# Antibody Fv variants against the ATP synthase epsilon chain

The target was the ATP synthase epsilon chain from Dermabacter.

Target sequence: MSAMKVNFVSAEGSIWEGEAEYVSVFAIDGAMGIMAGMEPHLALLSEGPVVITEVGGAKHEFQVTGGFCSVDAEVVNVVADEVLTEEAAREAALARSTPSSELEGEAETD

Starting Fv, numbered sequentially along each chain: VH: EVQLVQSGAEVKKPGSSVKVSCKASGGSSRSKTNSWVRQAPGQGLEWMGGINLSYGNANYAQKFQGRVTITADESTSTAYMELSSLRSEDTAVYYCARKFHIGDRLFGSWGQGTLVTVSS VL: NFMLTQPHSVSESPGKTVTISCTRSSGIIRGQSVYWYQQRPGSAPTTVIYRGNQRPSGVPDRFSGSIDSSSNSASLTISGLKTEDEADYYCQSIDMEKVAKVFGGGTKLTVL

A model of the two together, with the target as the first chain:
């Protein structure tokens, strides 16, 4: 099972660092799964979950308000605008039934 | 309702260090992130760094890398900013700021500010 | 490295509308990273807009935010100006390369 090195950061601190077999993010154009062997890629993230599956299967779930994700040479960098606490993430998930959409639909390039 | 209470004003000599605290008080504290921002007299806001109290190490603005240390004590909901090798241009009001969500609404709070005066 | 450029000052009469711009010098402005802060004289800043166009609880709906992709800018619009709106206003965004918050230089709003 190939591992990836993950660096998950925001302006307000480093969030998670370690080795993972799978990373799931919610990009502007849809959910994206990341695993070893993936071609180099850069994605803009919308509001949604980031799920990191460690080698061995343990999962860590986070909620971000946006950001970007880069994948290159089995290194995954996730840079978040904001990372919600577990309590706030639960509340935000409940509130997503009526999301504001004015800015979430705008596509951006690097 | 969450209030951020910072430690009191300080007068420091050049070359020394200052450590400013920022504690959430009042109702339930839900904020886990803390940014530090300073404002020199008559100037604008300048971001210094931040920390997530639950998850990670601090992140610093490049200008302050090597002089600033940001730490937190999650059990007391208190964040700290220590600035070393002080100079007169470090005279400023130092603010902490936190953000949290209840449902789909953002609540943001800023501390009252801590004046740090660096003079001989 | 980018800068956020704001006008140094703006003024307008009570009851009127003012718009404060915030132009990003390089890279694309992303509404999801844009905040606006109000700072009255002698007071700490308070958030009036987050994520480009959202209002925190307690902020009147006469405060609004928008993004203009063609000029690479964010705007804060205050309608129905009141004398208590006289303050300094700062925009903020995120530098995703440096992983850092960036503030605009600030705009002094005078209500005459």
């Amino acid at each position: 099972m190939s591992a990836m090195k993950v660096n998950f950061v925001s302006a307000e601190g480093s969030i998670w660092e370690g080795e993972a077999e799978y990373v799931s993010v919610f990009a502007i154009d849809g959910a994206m799964g990341i695993m070893a062997g993936m071609e180099p890629h850069l994605a803009l993230l919308s509001e949604g979950p980031v799920v990191i599956t460690e080698v061995g299967g343990a999962k860590h779930e986070f909620q971000v308000t946006g950001g970007f994700c880069s994948v290159d040479a089995e290194v995954v960098n996730v840079v978040a605008d904001e990372v919600l606490t577990e309590e706030a993430a639960r509340e935000a998930a409940l509130a997503r039934s009526t999301p504001s959409s004015e800015l979430e639909g705008e596509a951006e390039t690097d | 309702e969450v209030q951020l209470v910072q430690s009191g004003a300080e007068v420091k000599k050049p070359g020394s260090s200052v450590k400013v605290s920022c504690k959430a008080s009042g109702g339930s504290s839900r904020s886990k992130t803390n940014s530090w921002v300073r404002q020199a007299p008559g100037q604008g806001l300048e971001w210094m760094g931040g920390i997530n109290l639950s998850y990670g190490n601090a992140n610093y603005a490049q200008k302050f890398q090597g002089r600033v240390t940001i730490t937190a004590d999650e059990s007391t909901s208190t964040a700290y900013m220590e600035l070393s090798s002080l100079r007169s241009e470090d005279t400023a009001v130092y603010y902490c700021a936190r953000k949290f969500h209840i449902g789909d609404r953002l609540f943001g709070s800023w501390g009252q500010g801590t004046l740090v005066t660096v003079s001989s | 490295n980018f800068m956020l450029t704001q006008p140094h000052s703006v003024s307008e009469s009570p009851g009127k509308t003012v718009t404060i711009s915030c132009t990003r010098s390089s890279g694309i402005i992303r509404g999801q990273s844009v905040y606006w802060y109000q700072q009255r004289p002698g007071s700490a800043p308070t958030t009036v807009i987050y994520r480009g166009n959202q209002r925190p609880s307690g902020v009147p709906d006469r405060f609004s935010g928008s993004i203009d992709s063609s000029s690479n800018s964010a705007s804060l619009t205050i309608s129905g100006l009141k004398t208590e709106d006289e303050a300094d206003y700062y925009c903020q965004s995120i530098d995703m390369e440096k992983v850092a918050k960036v503030f605009g230089g600030g705009t002094k709003l005078t209500v005459l």

However plausible they seem, the structures and binding effects described here were computed, not measured.

## The VL loops and CDR-H2

Round 1 tested VL R30L in CDR-L1, and it was predicted to be deleterious. VL Arg30 had formed a salt bridge with target Asp81, whereas the uncharged leucine lay against target Phe68. The Fv shifted, and despite new contacts with target Thr65 and Asp81, both VH Lys99 and VL Tyr35 lost their bonds to target Glu82. The arginine probably helped to position the Fv over this acidic patch, and it was retained.

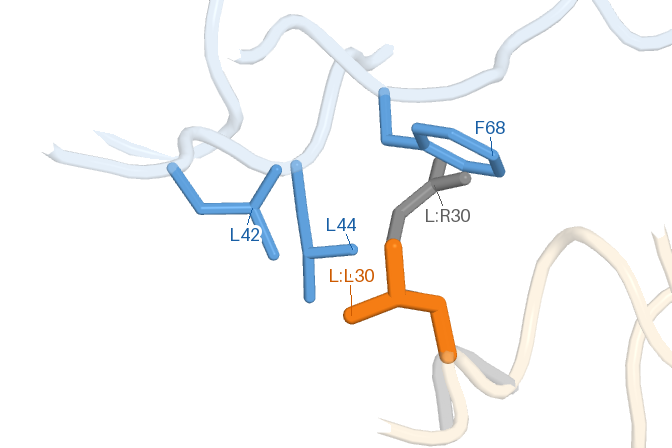
VL R30L near target Leu42, Leu44 and Phe68, with the parent overlaid on the new pose (old side chain gray, new one orange, target residues blue). These views use one predicted model apiece and draw its polar contacts as dashes; some don't hold up in repeat predictions, and the text doesn't count them.

In round 2, VH N52F in CDR-H2 was expected to reduce affinity sharply. The backbone of VH Asn52 had been hydrogen-bonded to that of target Glu12. The variant could not be placed reliably, so its contacts were unknown, but a bulky ring may not have fitted where the two backbones ran so close. The parent stayed.

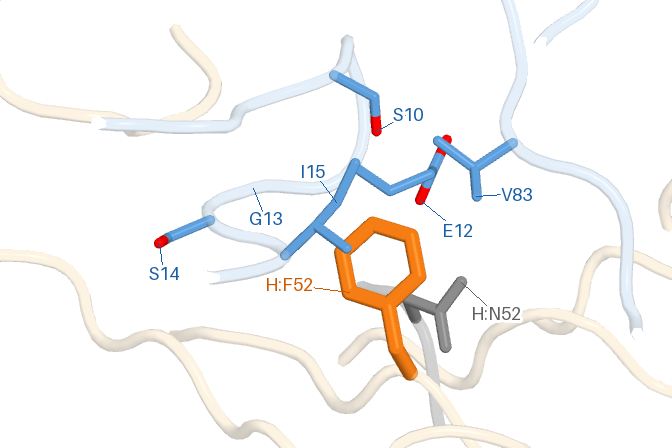
VH N52F with target Ser10, Glu12, Gly13, Ser14, Ile15 and Val83.

The round 3 variant, VL M96K in CDR-L3, was predicted to bind more weakly and was set aside. VL Met96 had rested on target Gly67, Phe68 and Val79, while the lysine variant had no dependable binding geometry. Lysine is similarly long and flexible, so its charge was the likely liability on this nonpolar surface.

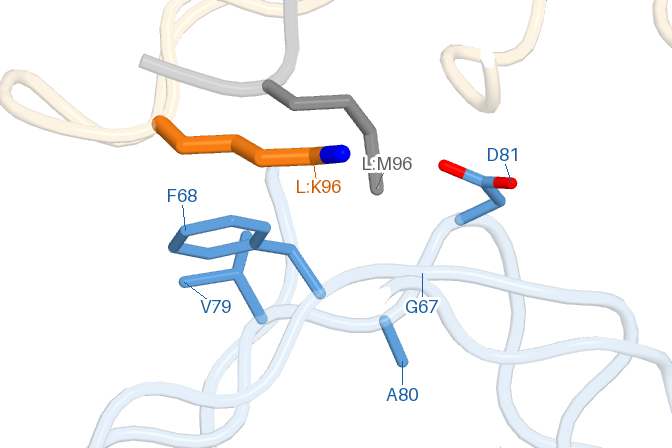
VL M96K with target Gly67, Phe68, Val79, Ala80 and Asp81.

Round 4 introduced VH G50V in CDR-H2, a replacement predicted to be very harmful. VH Gly50 had only grazed target Ala11, Glu12 and Gly13. The modelled complex with valine was too uncertain to interpret, though a branched side chain plausibly had no room beside that target loop. Glycine was kept.

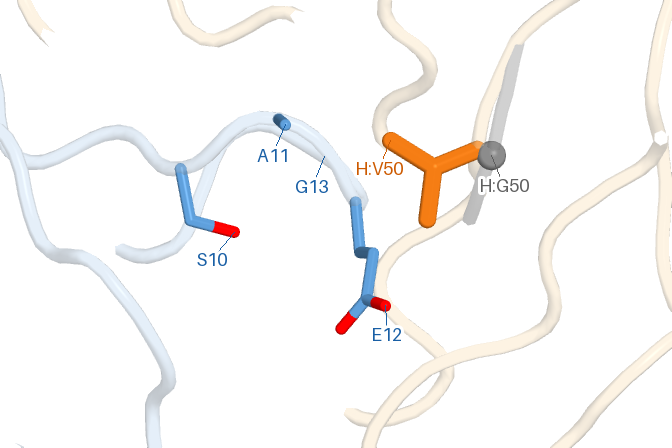
VH G50V overlaid on the parent's pose, with target Ser10, Ala11, Glu12 and Gly13.

## CDR-H1 and the surroundings of target Glu82

In round 5, VH K32S in CDR-H1 was expected to help. Neither lysine nor serine made a lasting contact with the target, but in CDR-H3 the backbone of VH Gly103 gained a hydrogen bond to target Glu91. The benefit therefore seemed indirect, perhaps because a smaller residue let the neighbouring loops settle differently. This variant became the parent.

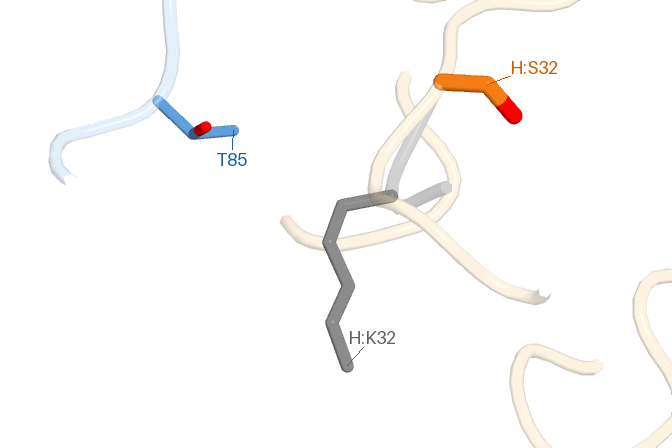
VH K32S with target Thr85.

VH L106F in CDR-H3, the round 6 replacement, was predicted to be neutral and was not adopted. Neither side chain engaged the target consistently. Elsewhere, VH Ser54 and Tyr55 came to lie against target Thr85 and Glu86, respectively, while VH Arg30 lost its salt bridge with target Glu91. These changes may have cancelled out.

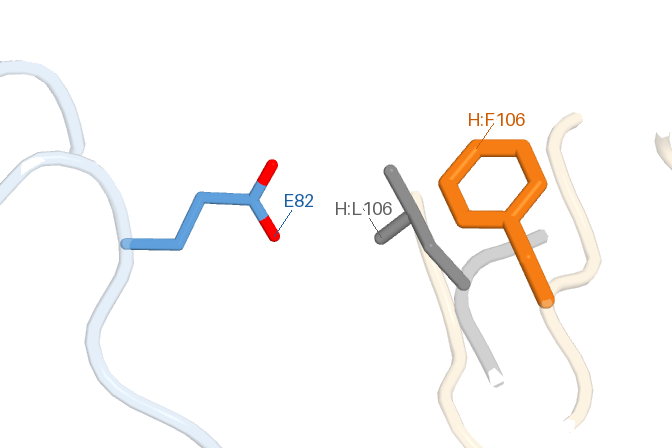
VH L106F with target Glu82.

Round 7 tested VL Y35H in CDR-L1, which was predicted to be harmless. VL Tyr35 had been hydrogen-bonded to target Glu82, and the shorter histidine scarcely reached it. That bond appeared dispensable, possibly because the carboxylate also had charged partners in the Fv. With nothing gained, tyrosine stayed.

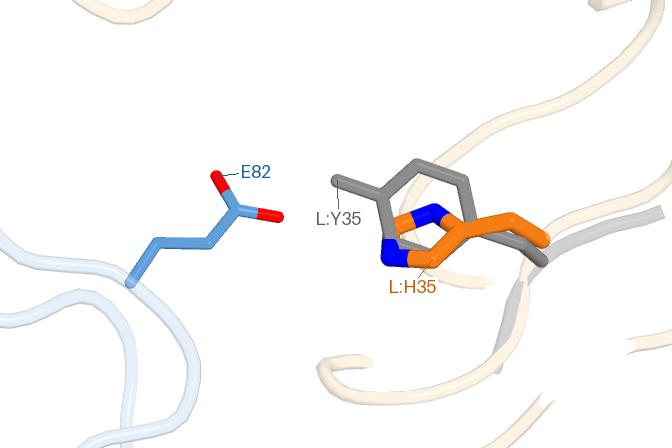
VL Y35H with target Glu82.

With VL R51K in CDR-L2, the round 8 variant was predicted to bind more weakly. VL Arg51 had lain against target Thr65 and formed a salt bridge with target Glu82, whereas lysine only brushed the threonine. CDR-H2 gained contacts along target Val83 to Thr85, but VH Gly103 lost its bond to target Glu91. Positive charge alone seemed insufficient without arginine's reach and broad guanidinium group, and the parent was retained.

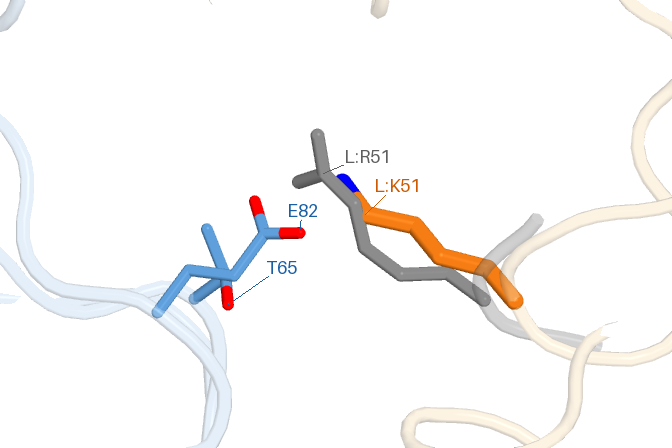
VL R51K with target Thr65 and Glu82.

Round 9 brought VH K99H in CDR-H3, which was expected to hurt badly. VH Lys99 had formed salt bridges with both target Glu12 and Glu82. Histidine, shorter and mostly uncharged, held neither. The Fv moved, also losing the links from VL Arg51 to target Glu82 and from VH Gly103 to target Glu91. A long cation between the two acids probably anchored the interface, and lysine was kept.

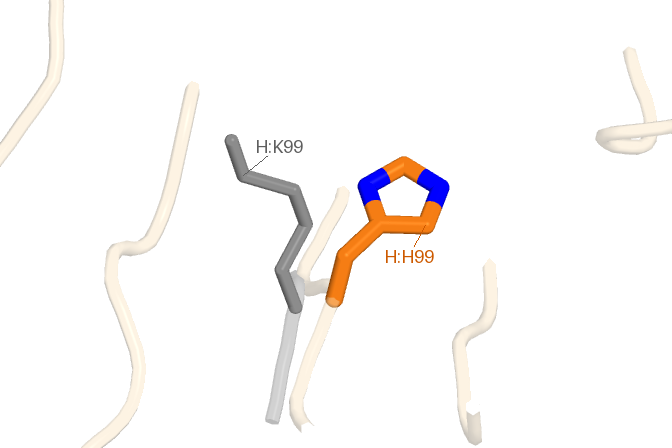
VH K99H with the parent overlaid on the new pose and no target residue near enough to draw.

In round 10, VH S28T in CDR-H1 was predicted to be neutral. Neither residue was in stable contact with the target, so an added methyl group presumably mattered little. A hydrogen bond from VH Ser35 to target Glu12 disappeared without evident cost. The replacement was not carried forward.

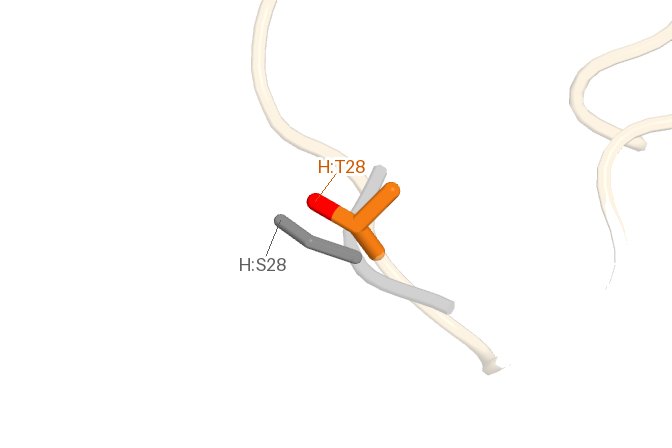
VH S28T with the parent overlaid on the new pose and no target residue within drawing range.

## CDR-L3 and CDR-H3

Round 11 tested VL V99Y in CDR-L3, and it was predicted to be strongly deleterious. VL Val99 had nestled against target Val9, Ser10 and Val79. Tyrosine still met both valines but lost the serine. Elsewhere, VH Asn52 gained contact with target Ile15, and VH Gly103 lost its bond to target Glu91. These modest changes did not fully explain so large an effect, although the ring may have been too big for the site. Valine remained.

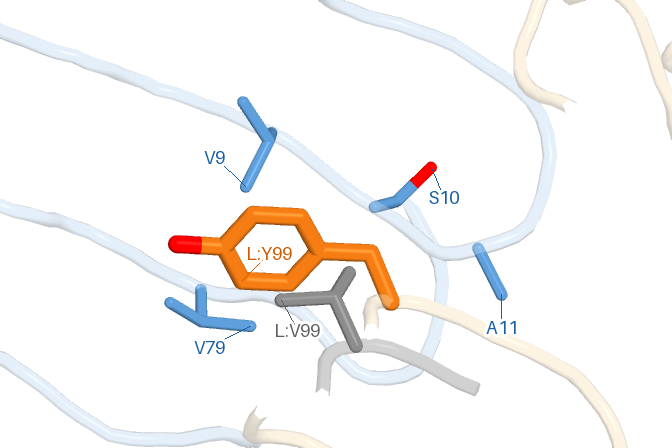
VL V99Y with target Val9, Ser10, Ala11 and Val79.

In round 12, VH D104F in CDR-H3 was expected to enhance affinity. VH Asp104 had made only a glancing contact with target Ala92, whereas phenylalanine fitted against target Glu47, Thr65, Leu84 and Ala92. The ring probably filled a hollow between the target's strands and helix, and removing a negative charge near an acidic surface may also have contributed. The new parent carried VH K32S+D104F.

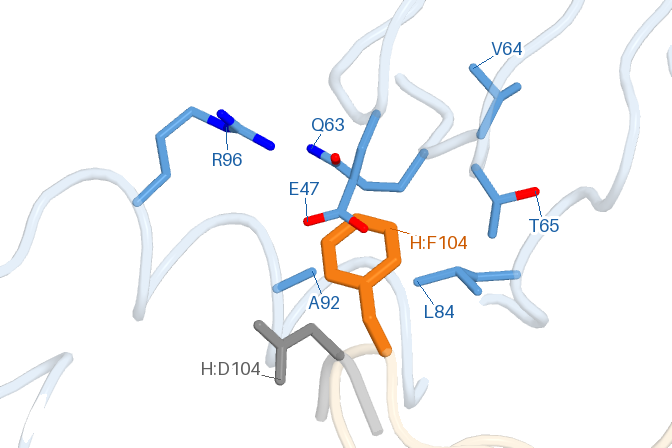
VH D104F with target Glu47, Gln63, Val64, Thr65, Leu84, Ala92 and Arg96.

The round 13 variant, VH H101R in the same loop, was predicted to bind far more weakly and was dropped. VH His101 had been hydrogen-bonded to target Glu82 while resting on target Leu84. Arginine kept the leucine contact but exchanged the hydrogen bond for a salt bridge with target Glu47. VH Phe104 lost contact with that glutamate and gained one with target Ala95, while VH Arg30 and Gly103 both let go of target Glu91. The new ion pair apparently could not repay the disturbance around it.

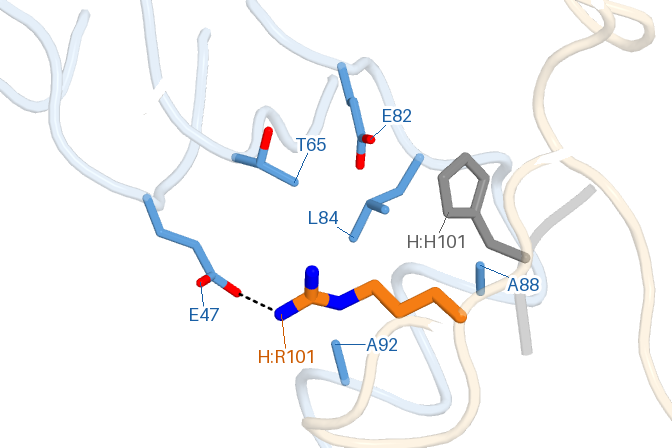
VH H101R with target Glu47, Thr65, Glu82, Leu84, Ala88 and Ala92.

Round 14 introduced VH L106Y, which was expected neither to help nor to hurt. In this parent, VH Leu106 lightly touched target Glu82. Tyrosine made no persistent contact, although VL Tyr35 now leaned on that glutamate. As with phenylalanine earlier, an aromatic ring seemed to find little to grip here, and leucine stayed.

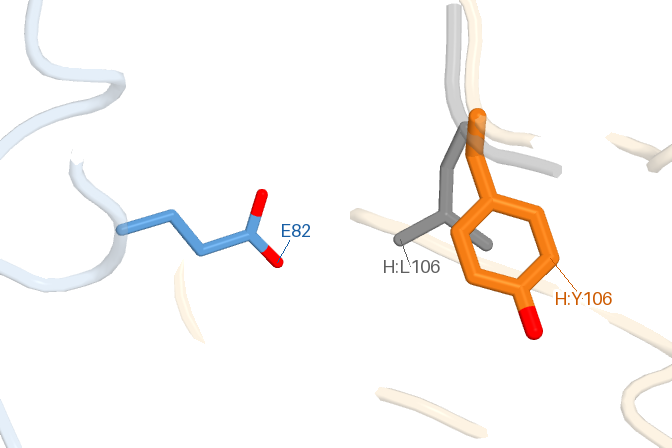
VH L106Y with target Glu82.

VH G103K, tested in round 15, was predicted to be neutral. The backbone hydrogen bond from VH Gly103 to target Glu91 gave way to a lysine lying along Glu91, Ala92 and Ala95 of the target helix, without a salt bridge. The added packing may have just offset the lost bond. The parent was unchanged.

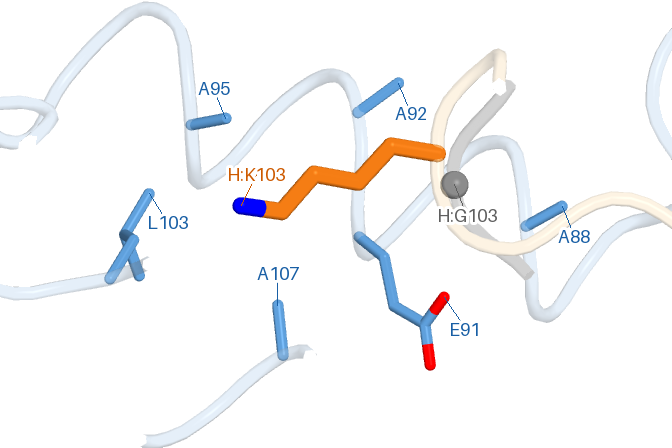
VH G103K with target Ala88, Glu91, Ala92, Ala95, Leu103 and Ala107.

## CDR-H1 beside target Glu12

In round 16, VH T33G was predicted to be beneficial, and it was adopted. VH Thr33 had sat against target Glu12 and formed a hydrogen bond with it, whereas glycine hardly touched it. VH Lys99 also went from a salt bridge with target Glu82 to simple packing against it. These contacts did not account for the gain. Glycine may have relieved crowding near target Glu12 or eased strain in the VH backbone.

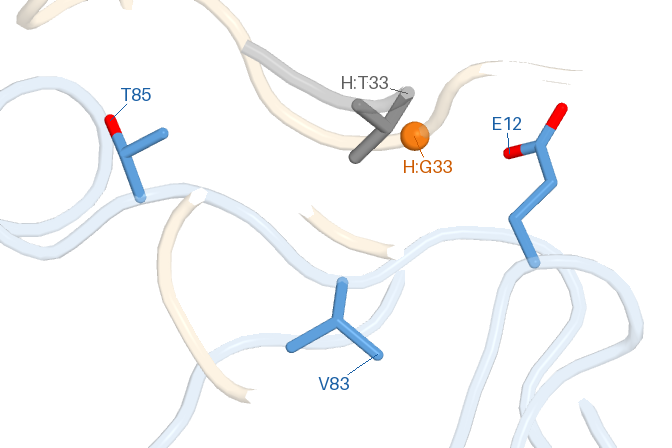
VH T33G with target Glu12, Val83 and Thr85.

## The interface as a whole

The best design carried VH K32S+T33G+D104F with VL unchanged. It was predicted to bind far more tightly than the starting Fv, through a confidently modelled interface.

Final Fv: VH: EVQLVQSGAEVKKPGSSVKVSCKASGGSSRSSGNSWVRQAPGQGLEWMGGINLSYGNANYAQKFQGRVTITADESTSTAYMELSSLRSEDTAVYYCARKFHIGFRLFGSWGQGTLVTVSS VL: NFMLTQPHSVSESPGKTVTISCTRSSGIIRGQSVYWYQQRPGSAPTTVIYRGNQRPSGVPDRFSGSIDSSSNSASLTISGLKTEDEADYYCQSIDMEKVAKVFGGGTKLTVL

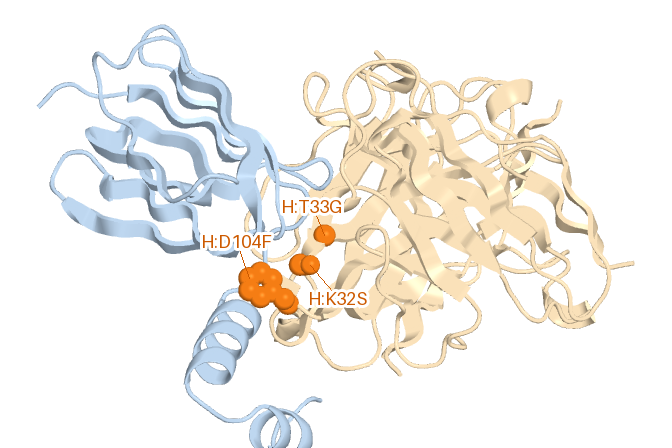
The final complex, with the target pale blue, the Fv pale orange and the replacements VH K32S+T33G+D104F as orange spheres.

On this acidic target, the predictions favored precisely placed positive charges: VH Lys99 between target Glu12 and Glu82, VL Arg30 at target Asp81, and VL Arg51 at target Glu82, where lysine was no substitute. VL Lys101 at target Glu12 and VH Arg30 at target Glu87 and Glu91 added salt bridges, though neither was varied. At VH position 101, a compact, hydrogen-bonding histidine was preferred to arginine.

For packing, they favored nonpolar side chains matched to their sites: aromatic VH Phe104 by target Leu84 and Ala92, flexible VL Met96 on target Phe68 and Val79, and small VL Val99 on target Val9 and Val79. Around the target loop from Ala11 to Ser14, where CDR-H2 made backbone hydrogen bonds, they favored little bulk, as in VH Gly33, Gly50 and Asn52. Serine was also preferred to lysine at VH position 32, while the replacements at VH positions 28, 103 and 106 and VL position 35 made little difference.

The predictions argued against crowding that target loop, enlarging VL Val99, putting a charge on the nonpolar patch, or shortening the cations that reached the target's acids.